Engineer: The target is mycothiol acetyltransferase.

Target sequence: MSSLRLATTDDLDRLLPLVAGFHAEAGIEQNDETRRGALTPLLEGSPHGAIWMIGPRVAPVGYVAVSFGWSIEFGGIDCFLDEIYVRNRVRGRGMGSEALAALSRALSDQGVKAMNLEVDSDNERVRALYERMGFQSRNRYHLMTHLF

Starting binder: FNRTLLIILLIGMEQFLDRYPNNEEYKEAYKKIKKRYDDFKALSKKIKNDPELQRKEWNSYTKDYIEFLDILAKGGDKDAVKLKEQIKRMEKYL

Predicted structure:
């Protein structure tokens, strides 16, 4: 069973390598100083989001990062699955999907209206996995970003 | 005051309950804390515009939670120690 735990500031040193690993695999260029700056407020309890650790306390195998928002369309608090990552050596065992399913259920039980995510359009296997979990593609829409 | 902080903490407590699935006292503590959260939603507008009421409701919500974490910490649960410290830091977002 997945061992999912709310992350705190004492997890930062073990979390940073996991986040850097995810960014490297996803082709996201980032440095550790910027990673620390983005992670620390969430670990300190910012209402903008939260991070859960996957696996044993002293040897975590992954994490789930969620940001919170408000959706007029869905009528309340929603969230965005910002990052989810499991170390390569333990992949294929369903740990990531089990953690996400458990977290989604817990968030829904507490009144969160929706969880949004992005998935690589070329990755049919992962999209099918999310669809089996209850996510629906919104193919009429594109994500657009304006950097400030 | 932000309801997402209460949601985050409630989910965190559920994860502690998963470690101690046969402890009915902990399940009852969760039900009490969950009821405070549900009752809080009914007061949302008054709480938004009243900083003293926000602080009072936060203190009520976290009192039983911290007591629960103290029991776990005395039993050796290191994550409970860390979360208790985190709750204190969350106050700055009220």
């Amino acid at each position: 069973m997945s061992s999912l735990r709310l992350a705190t500031t004492d997890d930062l040193d073990r979390l940073l390598p996991l986040v850097a690993g995810f960014h490297a695999e996803a082709g996201i260029e980032q440095n550790d100083e910027t990673r620390r700056g983005a992670l620390t407020p969430l670990l300190e309890g910012s209402p903008h989001g939260a991070i859960w650790m996957i696996g044993p306390r002293v040897a975590p195998v992954g994490y789930v990062a969620v940001s919170f928002g408000w959706s007029i369309e869905f009528g309340g608090i929603d969230c965005f699955l910002d990052e989810i990552y499991v170390r390569n050596r333990v992949r294929g065992r369903g740990m990531g999907s089990e953690a996400l399913a458990a977290l989604s259920r817990a968030l829904s039980d507490q009144g969160v209206k929706a969880m949004n995510l992005e998935v690589d359009s070329d990755n049919e296997r992962v999209r099918a996995l999310y669809e089996r979990m209850g996510f629906q593609s919104r193919n009429r829409y594109h994500l657009m970003t304006h950097l400030f | 005051f932000n309801r997402t902080l209460l949601i985050i903490l409630l989910i965190g407590m559920e994860q502690f309950l998963d470690r101690y699935p046969n402890n009915e006292e902990y399940k009852e503590a969760y039900k009490k804390i969950k009821k405070r959260y549900d009752d809080f939603k009914a007061l949302s507008k008054k709480i938004k515009n009243d900083p003293e009421l926000q602080r009072k409701e936060w203190n009520s919500y976290t009192k039983d939670y911290i007591e629960f974490l103290d029991i776990l910490a005395k039993g050796g649960d290191k994550d409970a120690v860390k979360l208790k410290e985190q709750i204190k830091r969350m106050e700055k977002y009220l």

Analyst: Every structure and outcome here is a prediction, with no measurement behind it.

Engineer: Is the binder variant Q15→K predicted to improve on the start?

Analyst: No, it is a large step backward. Q15, on helix 1, hydrogen-bonds to the target's W52. The lysine variant has no reliable pose, so I can only infer that charge is unwelcome beside that aromatic ring.

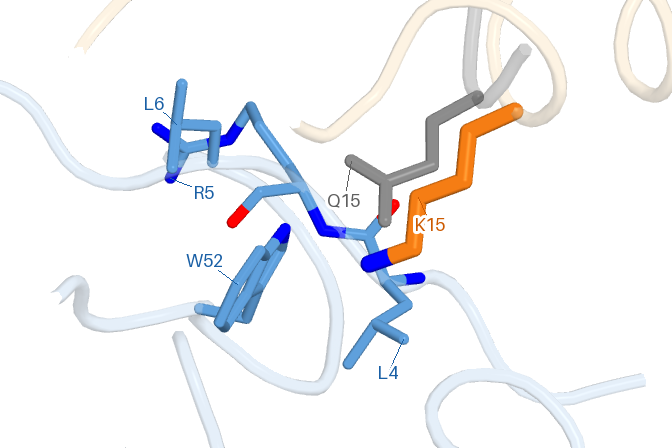
Q15→K laid onto the earlier design's pose near target L4, R5, L6 and W52, with the old side chain gray, the new one orange and target residues blue. Only one of the repeated predictions is pictured each time, with dashes for its possible hydrogen bonds; some don't hold up in repeat predictions, and the text doesn't count them.

Engineer: Would Q15→F with D79→E bind better or worse than the start?

Analyst: Neither; the prediction is about the same. F15 trades the hydrogen bond for packing against the target's L4, W52, A102, L103 and A106. On helix 4, E79 keeps the aspartate's salt bridge to target R57 but loses the one to R5. The effects may cancel, and the start remains the incumbent.

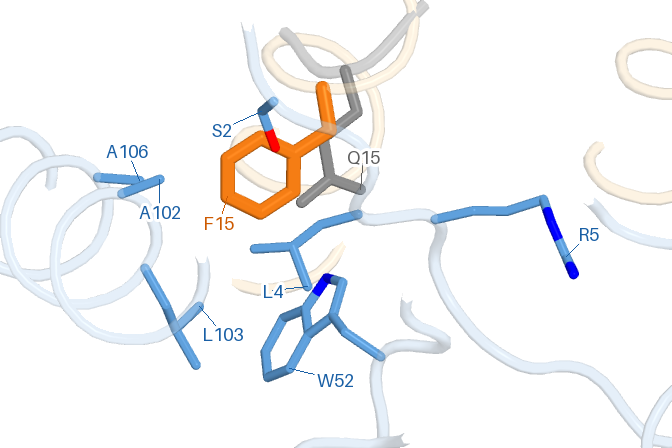
Q15→F among target L4, W52, A102, L103 and A106.

Engineer: Does L5→H bind less well than the incumbent?

Analyst: Yes, less well, as modelled. L5, early in helix 1, rests against the target's P47. A polar histidine may suit that proline less, though the variant cannot be placed with confidence.

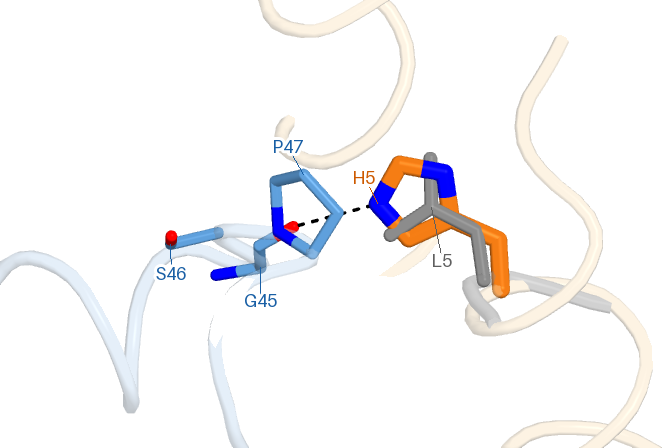
L5→H beside target G45, S46 and P47.

Engineer: Is Q15→F alone predicted to be an improvement?

Analyst: Yes, and it becomes the incumbent. The ring again lies against the target's L4, W52, A102, L103 and A106. Covering this hydrophobic patch appears to be worth more than glutamine's hydrogen bond. It also suggests that D79→E offset the gain when the two came together.

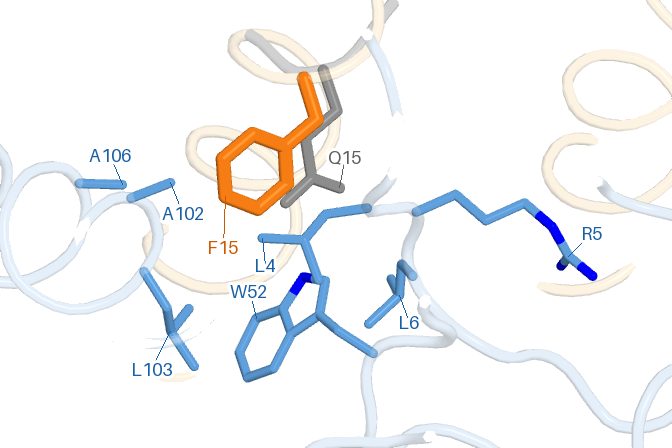
Q15→F alone, with target L4, W52, A102, L103 and A106.

Engineer: Would E14→D with R89→M bind better or worse?

Analyst: Worse, by prediction. E14, on helix 1, touches the target's A106 and hydrogen-bonds to its Q110, despite the like charge of target D109 nearby. R89, on helix 4, only grazes target T9 and E44. Aspartate may be too short to reach Q110, but with no dependable pose and two swaps, the cause stays open.

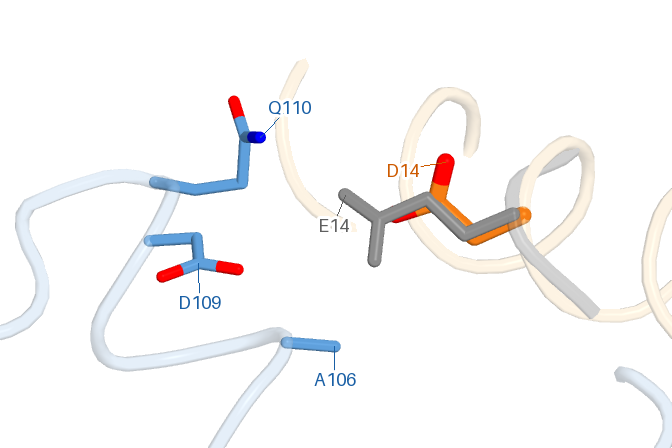
E14→D near target A106, D109 and Q110.

Engineer: Does R19→D weaken binding?

Analyst: No, it is predicted to bind better and is carried forward. R19, on helix 1, puts a positive charge near the target's R5. Aspartate instead forms a salt bridge with target R57 and a hydrogen bond with target S3. Turning repulsion into attraction probably explains the gain, even as some hydrogen bonds to target Q110 disappear.

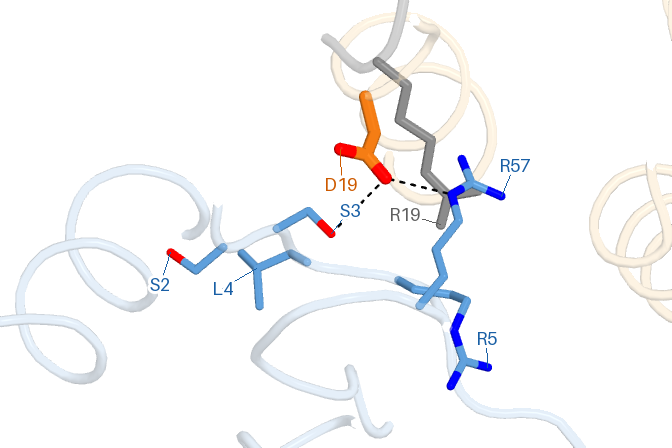
R19→D near target S3, R5 and R57.

Engineer: Is I8→L expected to improve on the incumbent?

Analyst: No, it is predicted to be far worse. I8, on helix 1, nestles against the target's L6, A50 and F68. Leucine is similarly hydrophobic but branches farther from the backbone, so shape probably matters here. No trustworthy pose emerges to confirm that.

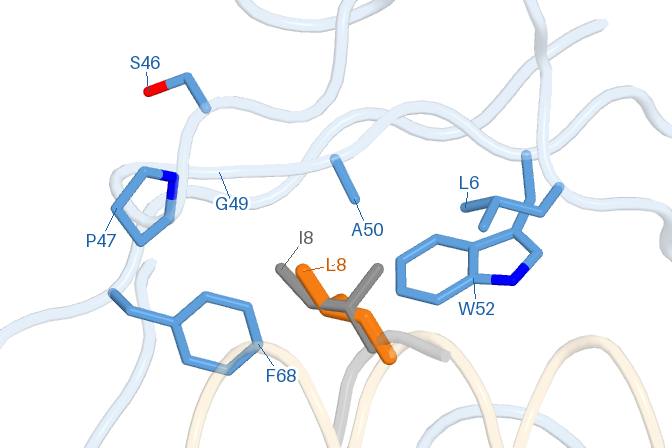
I8→L among target L6, A50, W52 and F68.

Engineer: Would I7→Q with Q86→H fare better or worse?

Analyst: Far worse in the prediction. I7, on helix 1, lies against the target's Q110 and V112. Q86, on helix 4, touches target T8 and hydrogen-bonds to the backbone of target L43. The first swap sacrifices hydrophobic surface, and the second may miss that bond, but the pose is uncertain and neither can be singled out.

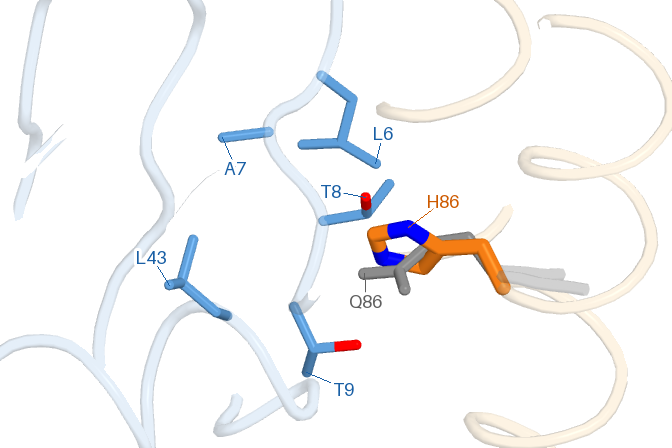
Q86→H laid onto the earlier design's pose near target T8, T9 and L43.

Engineer: Does D79→E with L83→F bind less well?

Analyst: No, predicted binding improves, and both helix 4 swaps stay. D79 forms a salt bridge with the target's R57, whereas E79 forms one with its R5 and touches its R57 and V58. L83 has no steady contact, but the larger phenylalanine reaches target L6. That hydrophobic contact plausibly helps, especially as D79→E brought no apparent benefit earlier, but the credit belongs to the pair.

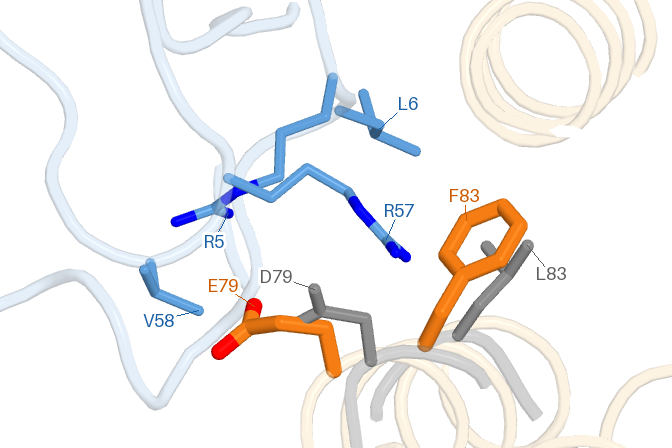
D79→E and L83→F with target R5, L6, R57 and V58.

Engineer: Is L5→T with P21→K predicted to be a step forward?

Analyst: Yes, and both helix 1 swaps join the incumbent. L5 by now only brushes the target's G45 and P47, and threonine just brushes P47. Position 21 makes no steady contact either way. Elsewhere, the binder's F16 gains a backbone hydrogen bond to target R57, and its Y93 settles against target S46 and P47. The swapped residues' own contacts do not explain the gain.

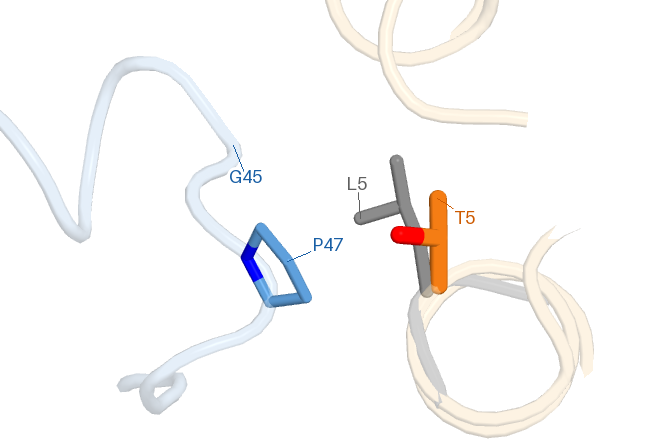
L5→T beside target G45 and P47.

Engineer: Would R3→Y bind better or worse?

Analyst: Neither; it is computed to be about level, so R3 stays. This helix 1 arginine contacts the target's I77 and hydrogen-bonds to the backbone of its Q110, while tyrosine merely skims I77. Those contacts seem to contribute little.

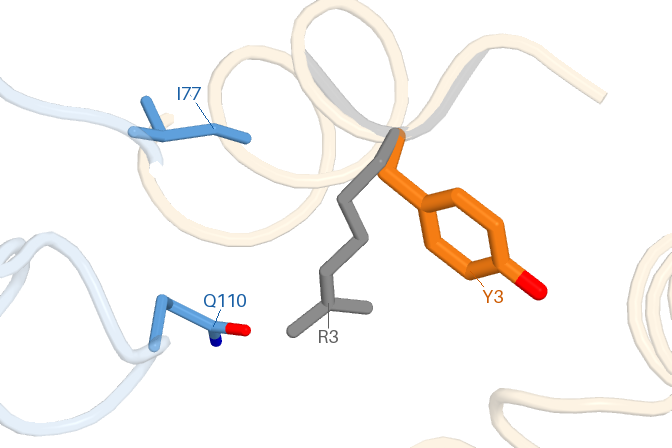
R3→Y near target I77 and Q110.

Engineer: Does F15→P with K41→R bind less well?

Analyst: Yes, it is predicted to. Proline gives up the hydrophobic patch around the target's W52, keeping only a faint touch on its L4. On helix 2, R41 still meets target Q110 but lacks lysine's salt bridge to target D109. Either loss could matter, and proline may also distort helix 1.

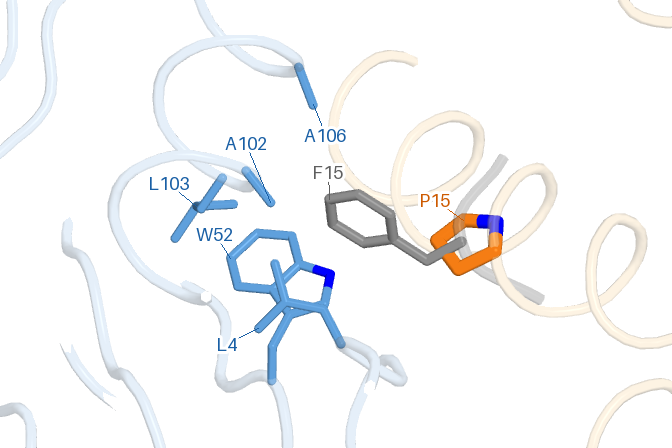
F15→P with target L4, W52, A102, L103 and A106.

Engineer: Is Y20→E with F83→R a predicted improvement?

Analyst: No, a step backward. Y20, on helix 1, lies against the target's R57 and hydrogen-bonds to it; glutamate substitutes a salt bridge, while the binder's F16 and D19 lose their packing there. R83 replaces packing against target L6 with a hydrogen bond to its backbone, and brings positive charge near target R5. Lost packing and repulsion may outweigh the new polar bonds.

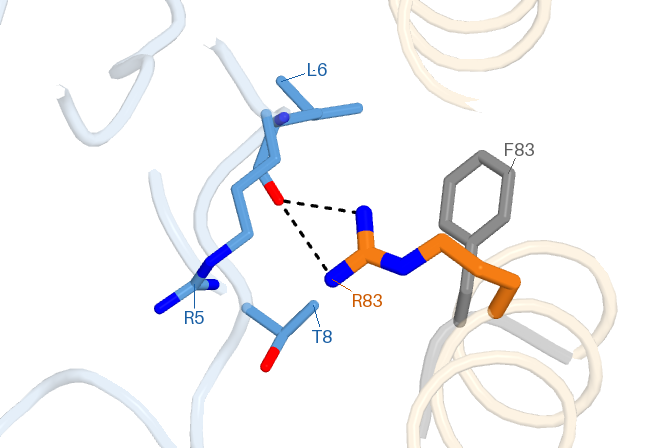
F83→R near target R5, L6 and T8.

Engineer: Would R3→Q with Q86→R come out better or worse?

Analyst: About the same, as modelled, so neither is kept. Q3 loses the bond to target Q110 and scarcely reaches target I77. R86 keeps glutamine's contacts, adds target L6, and also hydrogen-bonds to the backbones of target A7 and L42. Gains may balance losses, although R3→Y suggests the losses are cheap, so the extra bonds may add little.

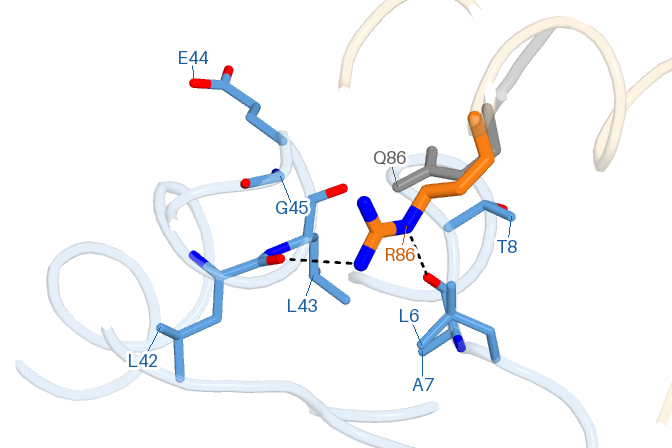
Q86→R among target L6, A7, T8, L42 and L43.

Engineer: Does E79→L with Y93→H bind less well?

Analyst: No, just as well by prediction, and the incumbent stands. L79 lies against the target's R5 and R57 without a salt bridge. At the end of helix 4, H93 keeps tyrosine's contacts with target G45 and P47, loses S46, and hydrogen-bonds to the G45 backbone. Both positions may be tolerant, or the swaps may compensate for each other.

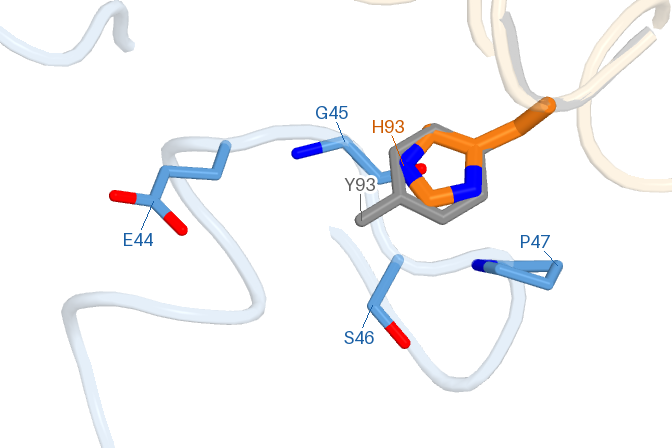
Y93→H beside target G45, S46 and P47.

Engineer: Which design is best overall?

Analyst: The one carrying L5→T, Q15→F, R19→D, P21→K, D79→E and L83→F. It is predicted to bind far better than the start, with a confidently modelled interface.

Final sequence: FNRTTLIILLIGMEFFLDDYKNNEEYKEAYKKIKKRYDDFKALSKKIKNDPELQRKEWNSYTKDYIEFLDILAKGGDKEAVKFKEQIKRMEKYL

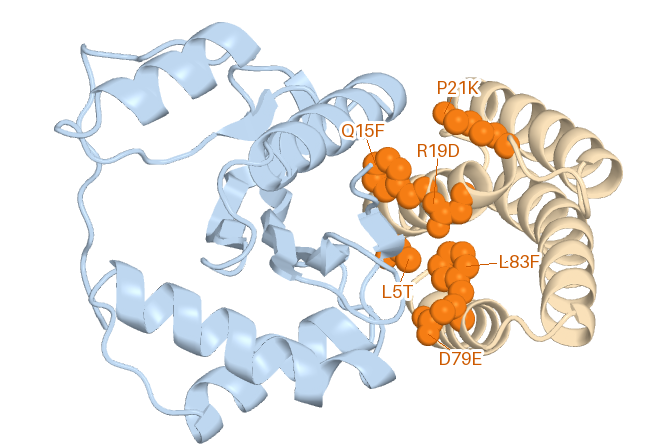
The final complex, with the target pale blue, the binder pale orange and side chains that differ from the start as orange spheres.

Engineer: What does this target want from a binder?

Analyst: The predictions favor a hydrophobic face on helix 1: isoleucine at 8 against target L6, A50 and F68, phenylalanine at 15 over the patch around target W52, and I7 and I11 alongside. Near the target's R5 and R57 they favor aspartate at 19, with the binder's Y20 and E79 also making contact. On helix 4, F83 covers target L6 and Q86 bonds to the target's backbone, though the evidence for both comes from paired swaps. Position 3 appears forgiving.

They disfavor lysine at 15, leucine at 8 and histidine at 5. Less certainly, they argue against proline at 15, a polar residue at 7 and positive charge facing the target's R5.